Mutational analysis of a nanobody designed against a Bacteroidota thioredoxin family protein

The target was a thioredoxin family protein from Bacteroidota, possibly one domain of a longer chain. The structures and binding changes described here were all computed, and none was measured.

Target sequence: MEEKEPIVIEMYYTLSCPNCRVFKQLLKDVLPQFGNKFILRMSLANSPRGMIKTMKLGIYAVPALLIDNQIVFKSVPEKAQLIDILEKF

Starting nanobody: QVQLVESGGGLVQAGGSLRLSCAASGSTSGIAVMGWYRQAPGKQRDFLAVISSGGSTIYADSVKGRFTISRDNAKNTAYLQMNSLKVEDTAVYYCAAQKYSDALRWYWGQGTQVTVSS

A model of the two together, with the target as the first chain:
């Protein structure tokens, strides 16, 4: 029996997206302070599966960060903004 | 660069069926995904269904079981079969597409009216 399910954070990206690399690094810097609370999933927006999901979710640009299938950030946030949002889950 | 034209809308009685078509023209090579959306007066545009060139689909919960998306890749055309129509399905129905070469660039049609009477 699992004790706890981590909350999935999903970031949509493309390989030619410098801000996506910045956001990924920001997440790597911030997430460890939350222990095992979150799991990061990286989703390629221009893959066949990613394109179906971006059309369902209404994603028009990358990076886009989602929690519970809701877009939480549409651009790279300030570190404090990211921490504040993650603390509310 | 891609033009989308919806057709097949109209008036239908509740419980009836309609089949919408969305024909793509222009620079149509590499259309990766096509989707259907609708917008009722005073409401936001709602996602209904999307289909990939490989046939993978996702549906909104509100239409699952009643609506079926399909596509003919050779004709660059997507279809929406709508069964068991309800008055609340009344809306302008829009087609959208994205190409592999330009992911996140959304091409939209101008819409077709569907009116469901009781």

Residues were numbered sequentially along each chain, without an antibody numbering scheme. The site on the target comprised the helical residues Met51, Ile52, Thr54, Met55 and Lys56, together with loop residues around Asn46 and from Gly58 to Val62. Each mutant was made from, and compared with, the best design so far, initially the starting nanobody. All mutations were in the binder.

1. Gln98→Phe/Trp106→Val altered two CDR3 residues. Both had packed on target Met55, and Trp106 had also touched Gly58 and Tyr60 and hydrogen-bonded to the Ile59 backbone. The variant was predicted to bind far worse. No reliable complex emerged. Valine lacks the indole's broad surface and hydrogen-bond donor, although either mutation could have been responsible.

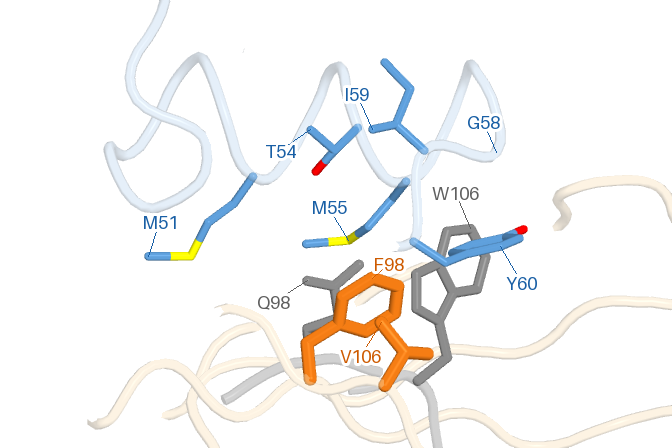
Gln98→Phe/Trp106→Val near target Met55, Ile59 and Tyr60, with old side chains gray, new ones orange and target residues blue. Throughout, dashed lines are the polar contacts of just the one model drawn; the description keeps to bonds found in a majority of the models.

2. Gln98→Arg/Trp106→Arg replaced the same two neighbors of target Met55. The pair seemed inconsequential for predicted binding and was not retained. Arg98 packed on target Met51 and Met55 and hydrogen-bonded to Thr54 and the Met51 backbone. Arg106 packed on Met55 and Tyr60 and bonded to the backbones of Thr54 and Ile59. These gains may have been offset elsewhere, since binder Val33, Ala103 and Leu104 lost contact with target Ile52, Asn46 and Thr54, respectively.

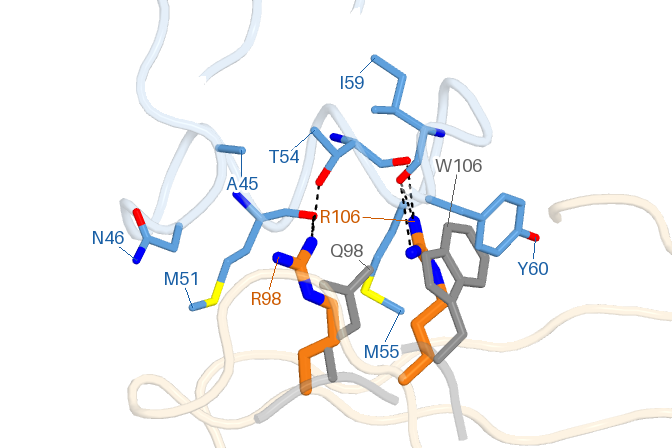
Gln98→Arg/Trp106→Arg with target Met51, Thr54, Met55, Ile59 and Tyr60.

3. Gly35→Ser/Ser56→Asn changed a CDR1 residue that had grazed target Met55 and a CDR2 residue that had grazed Ile52. The predicted effect was much weaker binding. The binder's placement became uncertain, and such marginal contacts did not explain the loss.

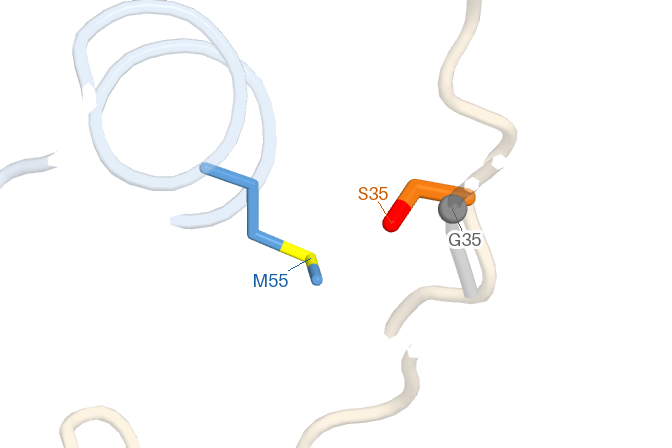
Gly35→Ser beside target Met55.

4. Ala96→Ile enlarged a residue at the base of CDR3 that had only brushed target Met55. This variant was expected to bind less well. It gave no dependable model, perhaps because a branched side chain did not fit beneath the methionine.

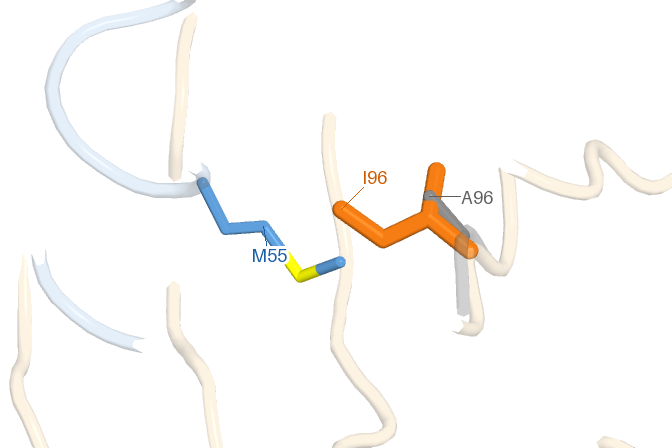
Ala96→Ile beside target Met55.

5. Ala97→Pro altered the next residue, also in faint contact with target Met55. The mutation was computed to be unfavorable to binding. The binding mode was unresolved, but proline removes a backbone amide hydrogen and may have distorted the strand leading into CDR3.

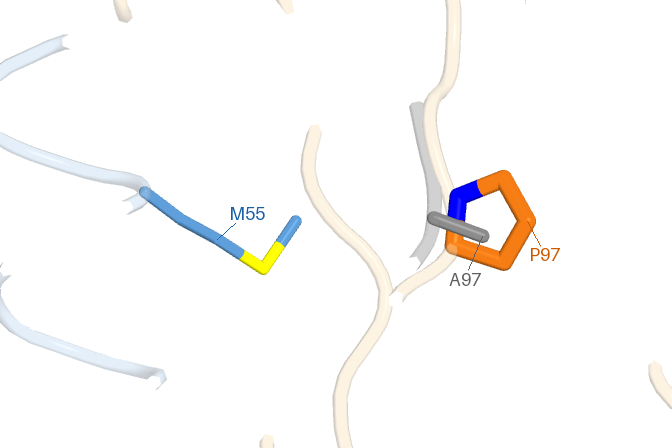
Ala97→Pro beside target Met55.

6. Val33→Phe/Gln98→Met changed the CDR1 valine that had rested on target Met51, Ile52 and Met55, along with the glutamine on Met55. The expected effect was weaker binding. No trustworthy arrangement was found. Phenylalanine may have been too large to sit against the helix, but its effect was not isolated.

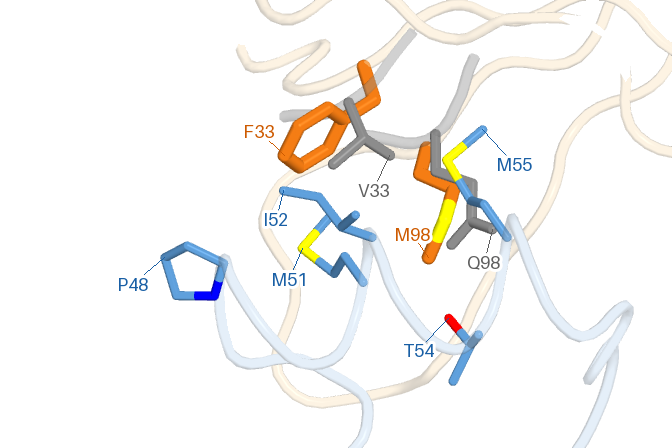
Val33→Phe/Gln98→Met with target Met51, Ile52 and Met55.

7. Trp106→Arg singly replaced the indole that had lain across target Met55, Gly58 and Tyr60 and bonded to Ile59. The variant was predicted to bind worse, and it was not placed with confidence. Comparison with mutant 2 suggested that Arg106 could stand in for tryptophan when supported by Arg98 and its additional hydrogen bonds.

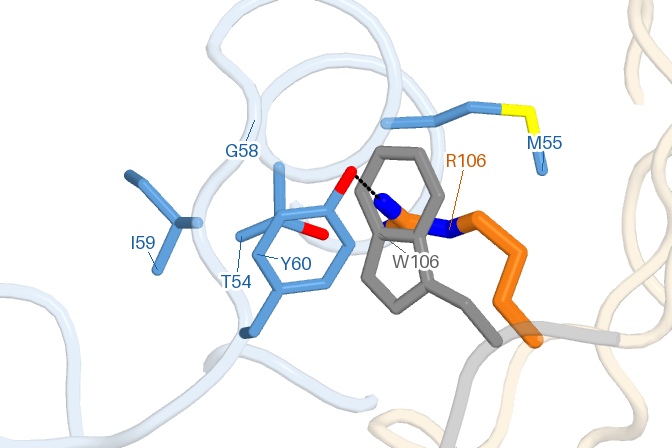
Trp106→Arg with target Met55, Gly58, Ile59 and Tyr60.

8. Val33→Phe/Ala103→Ser combined a change at the valine on the target helix with one at the CDR3 alanine touching target Asn46. The pair appeared highly unfavorable to predicted binding. No convincing complex formed. A second loss involving Phe33 was consistent with crowding, though the serine may also have contributed.

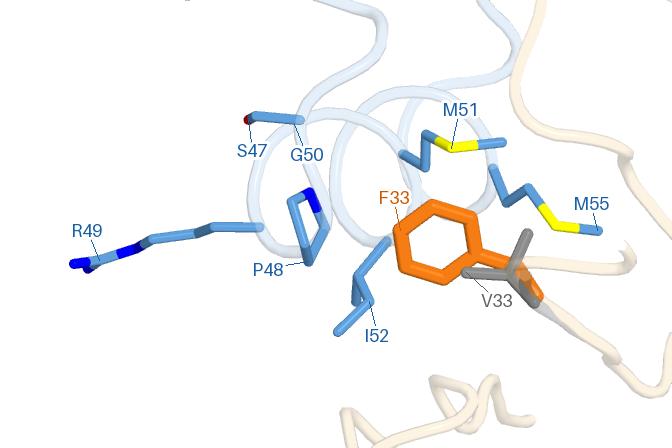
Val33→Phe laid onto the earlier design's pose, near target Pro48, Met51, Ile52 and Met55.

9. Leu104→Gln changed the CDR3 residue that had nestled among target Thr54, Ile59, Tyr60, Ala61 and Val62. The computed result was a large loss of binding. The new contacts could not be established, but a polar amide would plausibly be costly to bury in this mostly hydrophobic pocket.

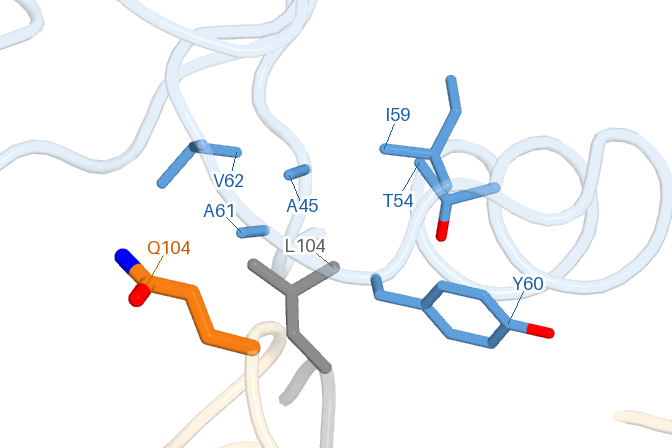
Leu104→Gln among target Thr54, Ile59, Tyr60, Ala61 and Val62.

10. Ser52→Phe/Ala96→Gly enlarged a CDR2 residue that had packed on target Ile52 and removed the methyl group near Met55. This variant was expected to bind far worse. Its orientation was uncertain. The ring may have crowded the helix, or glycine may have loosened the base of CDR3.

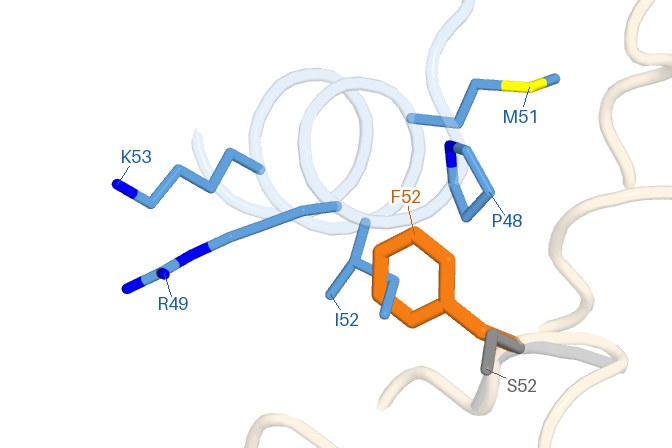
Ser52→Phe laid onto the earlier design's pose, near target Arg49, Ile52 and Lys53.

11. Leu104→Pro again replaced the occupant of the pocket formed by target Thr54 and Ile59 to Val62. The mutation was computed to be very unfavorable to binding, and no credible structure resulted. Proline is nonpolar but short, and it constrains the backbone. Together with mutant 9, this suggested that the pocket required both hydrophobicity and reach.

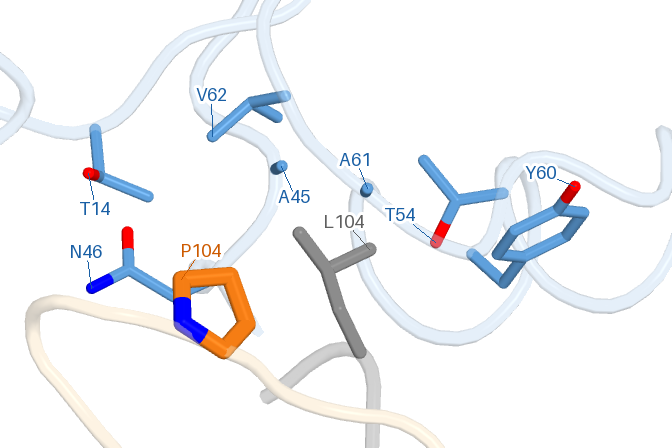
Leu104→Pro with target Thr54, Tyr60, Ala61 and Val62.

12. Val33→Ile/Ile58→Leu made conservative changes to the valine on target Met51, Ile52 and Met55 and to the CDR2 isoleucine on Ile52 and Lys56. The predicted effect was weaker binding. The interface could not be modelled reliably. Even one extra carbon at position 33 may have been too much, although Leu58 was not tested separately.

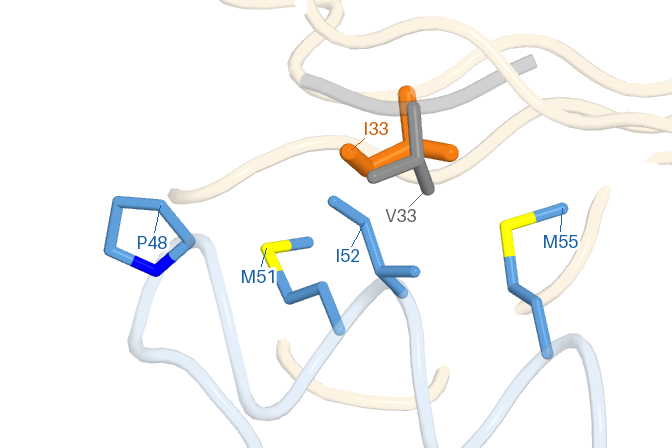
Val33→Ile with target Met51, Ile52 and Met55.

13. Ala32→Tyr/Ala96→Tyr replaced a CDR1 alanine that had packed on target Met51 and the alanine at the edge of Met55. The variant was predicted to bind much less well. No well-defined complex emerged, possibly because one or both rings obstructed the approach of the helix.

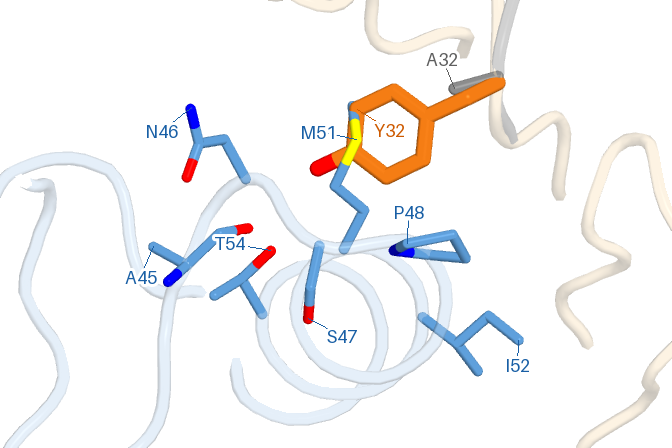
Ala32→Tyr laid onto the earlier design's pose, near target Asn46, Pro48 and Met51.

14. Ile58→Asp introduced a negative charge where isoleucine had packed on target Ile52 and Lys56. The mutation seemed favorable to predicted binding, and this mutant became the best design so far. Asp58 gave up Ile52 but kept its packing on Lys56 and formed a salt bridge with it, while framework Phe47 gained contact with target Met55. Pairing the lysine's charge was probably worth more than the lost hydrophobic contact.

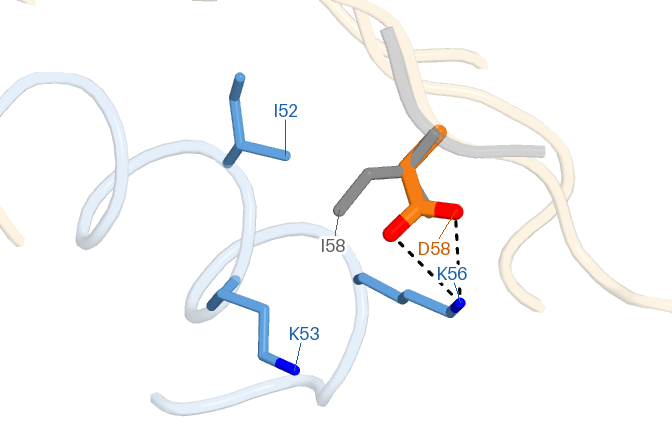
Ile58→Asp with target Ile52, Lys53 and Lys56.

15. Ala96→Tyr/Trp106→Leu was made in the Asp58 background. Ala96 had skimmed target Met55, while Trp106 had covered Thr54, Met55, Gly58 and Tyr60 and bonded to the Ile59 backbone. The modelled effect was far weaker binding. The binder's position was again doubtful. Leucine cannot donate the indole's hydrogen bond, and tyrosine may have been too bulky, but the two effects could not be separated.

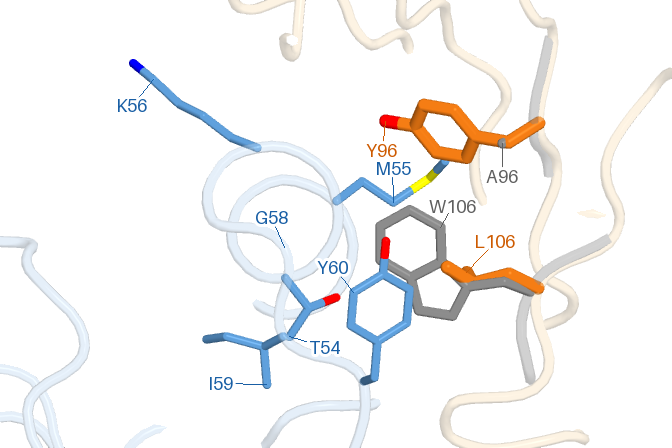
Ala96→Tyr/Trp106→Leu laid onto the earlier design's pose, near target Met55, Ile59 and Tyr60.

16. Tyr100→Gly/Asp102→Glu removed a CDR3 ring that had packed on target Met51 and lengthened an acidic residue with no persistent target contact. This variant was predicted to bind better, and it became the best design so far, with Asp58 retained. The Gly100 backbone hydrogen-bonded to target Asn46, binder Gln98 gained a hydrogen bond to Thr54, and Glu102 still made no lasting contact. Glycine may have let the loop settle closer to the target, although neither mutation was tested alone.

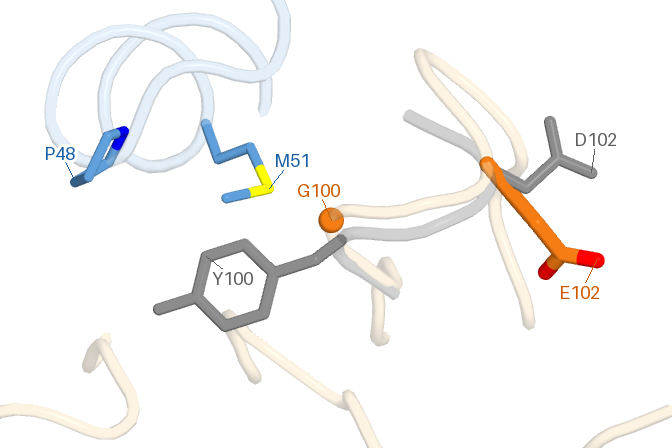
Tyr100→Gly/Asp102→Glu near target Pro48 and Met51.

17. Ala32→Gly/Ser56→Val changed the alanine on target Met51 and the serine that had grazed Ile52. The pair appeared inconsequential for computed binding and was not kept. Gly32 scarcely reached Met51, whereas Val56 packed on Ile52, so one small hydrophobic contact may simply have replaced another.

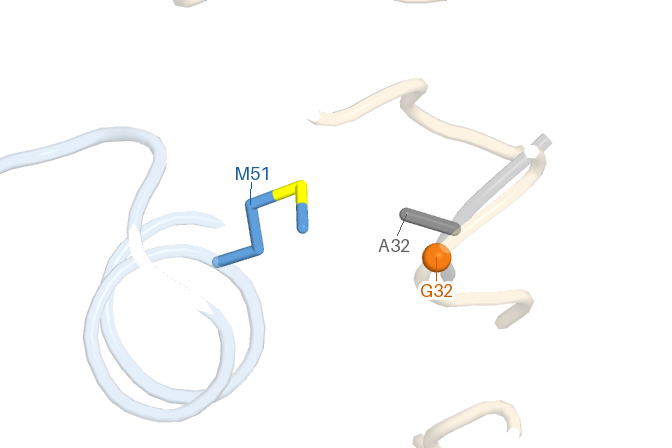
Ala32→Gly beside target Met51.

The best design overall was mutant 16, carrying Ile58→Asp/Tyr100→Gly/Asp102→Glu. It was predicted to bind far better than the starting nanobody, although its modelled interface was only moderately certain.

Final sequence: QVQLVESGGGLVQAGGSLRLSCAASGSTSGIAVMGWYRQAPGKQRDFLAVISSGGSTDYADSVKGRFTISRDNAKNTAYLQMNSLKVEDTAVYYCAAQKGSEALRWYWGQGTQVTVSS

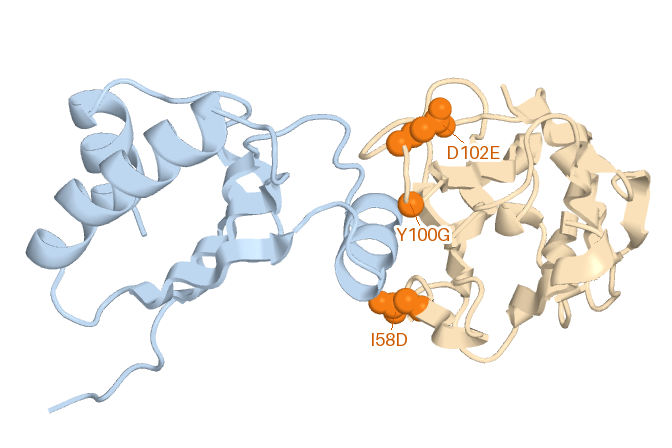
The final complex, with the target pale blue, the binder pale orange and side chains that differ from the start shown as orange spheres.

Overall, the predictions favored a close hydrophobic fit around target Met55, supplied by binder Val33, Tyr37, Phe47, Val50, Gln98 and Trp106, with Tyr37 also bonding to the Met55 backbone. They favored leucine at binder position 104, in the pocket beside target Ile59 to Val62. At 106 they favored a broad side chain able to hydrogen-bond to the Ile59 backbone, either tryptophan or arginine accompanied by Arg98. Around this core, they preferred an acid at 58 opposite target Lys56, a hydrogen-bond donor at 98 for Thr54 and, tested only alongside Glu102, glycine at 100 near Asn46. They disfavored glutamine or proline at 104, proline at 97 and isoleucine at 96. Larger residues at 32, 33, 35 and 52, and aliphatic ones at 106, also appeared best avoided, though that evidence came only from double mutants.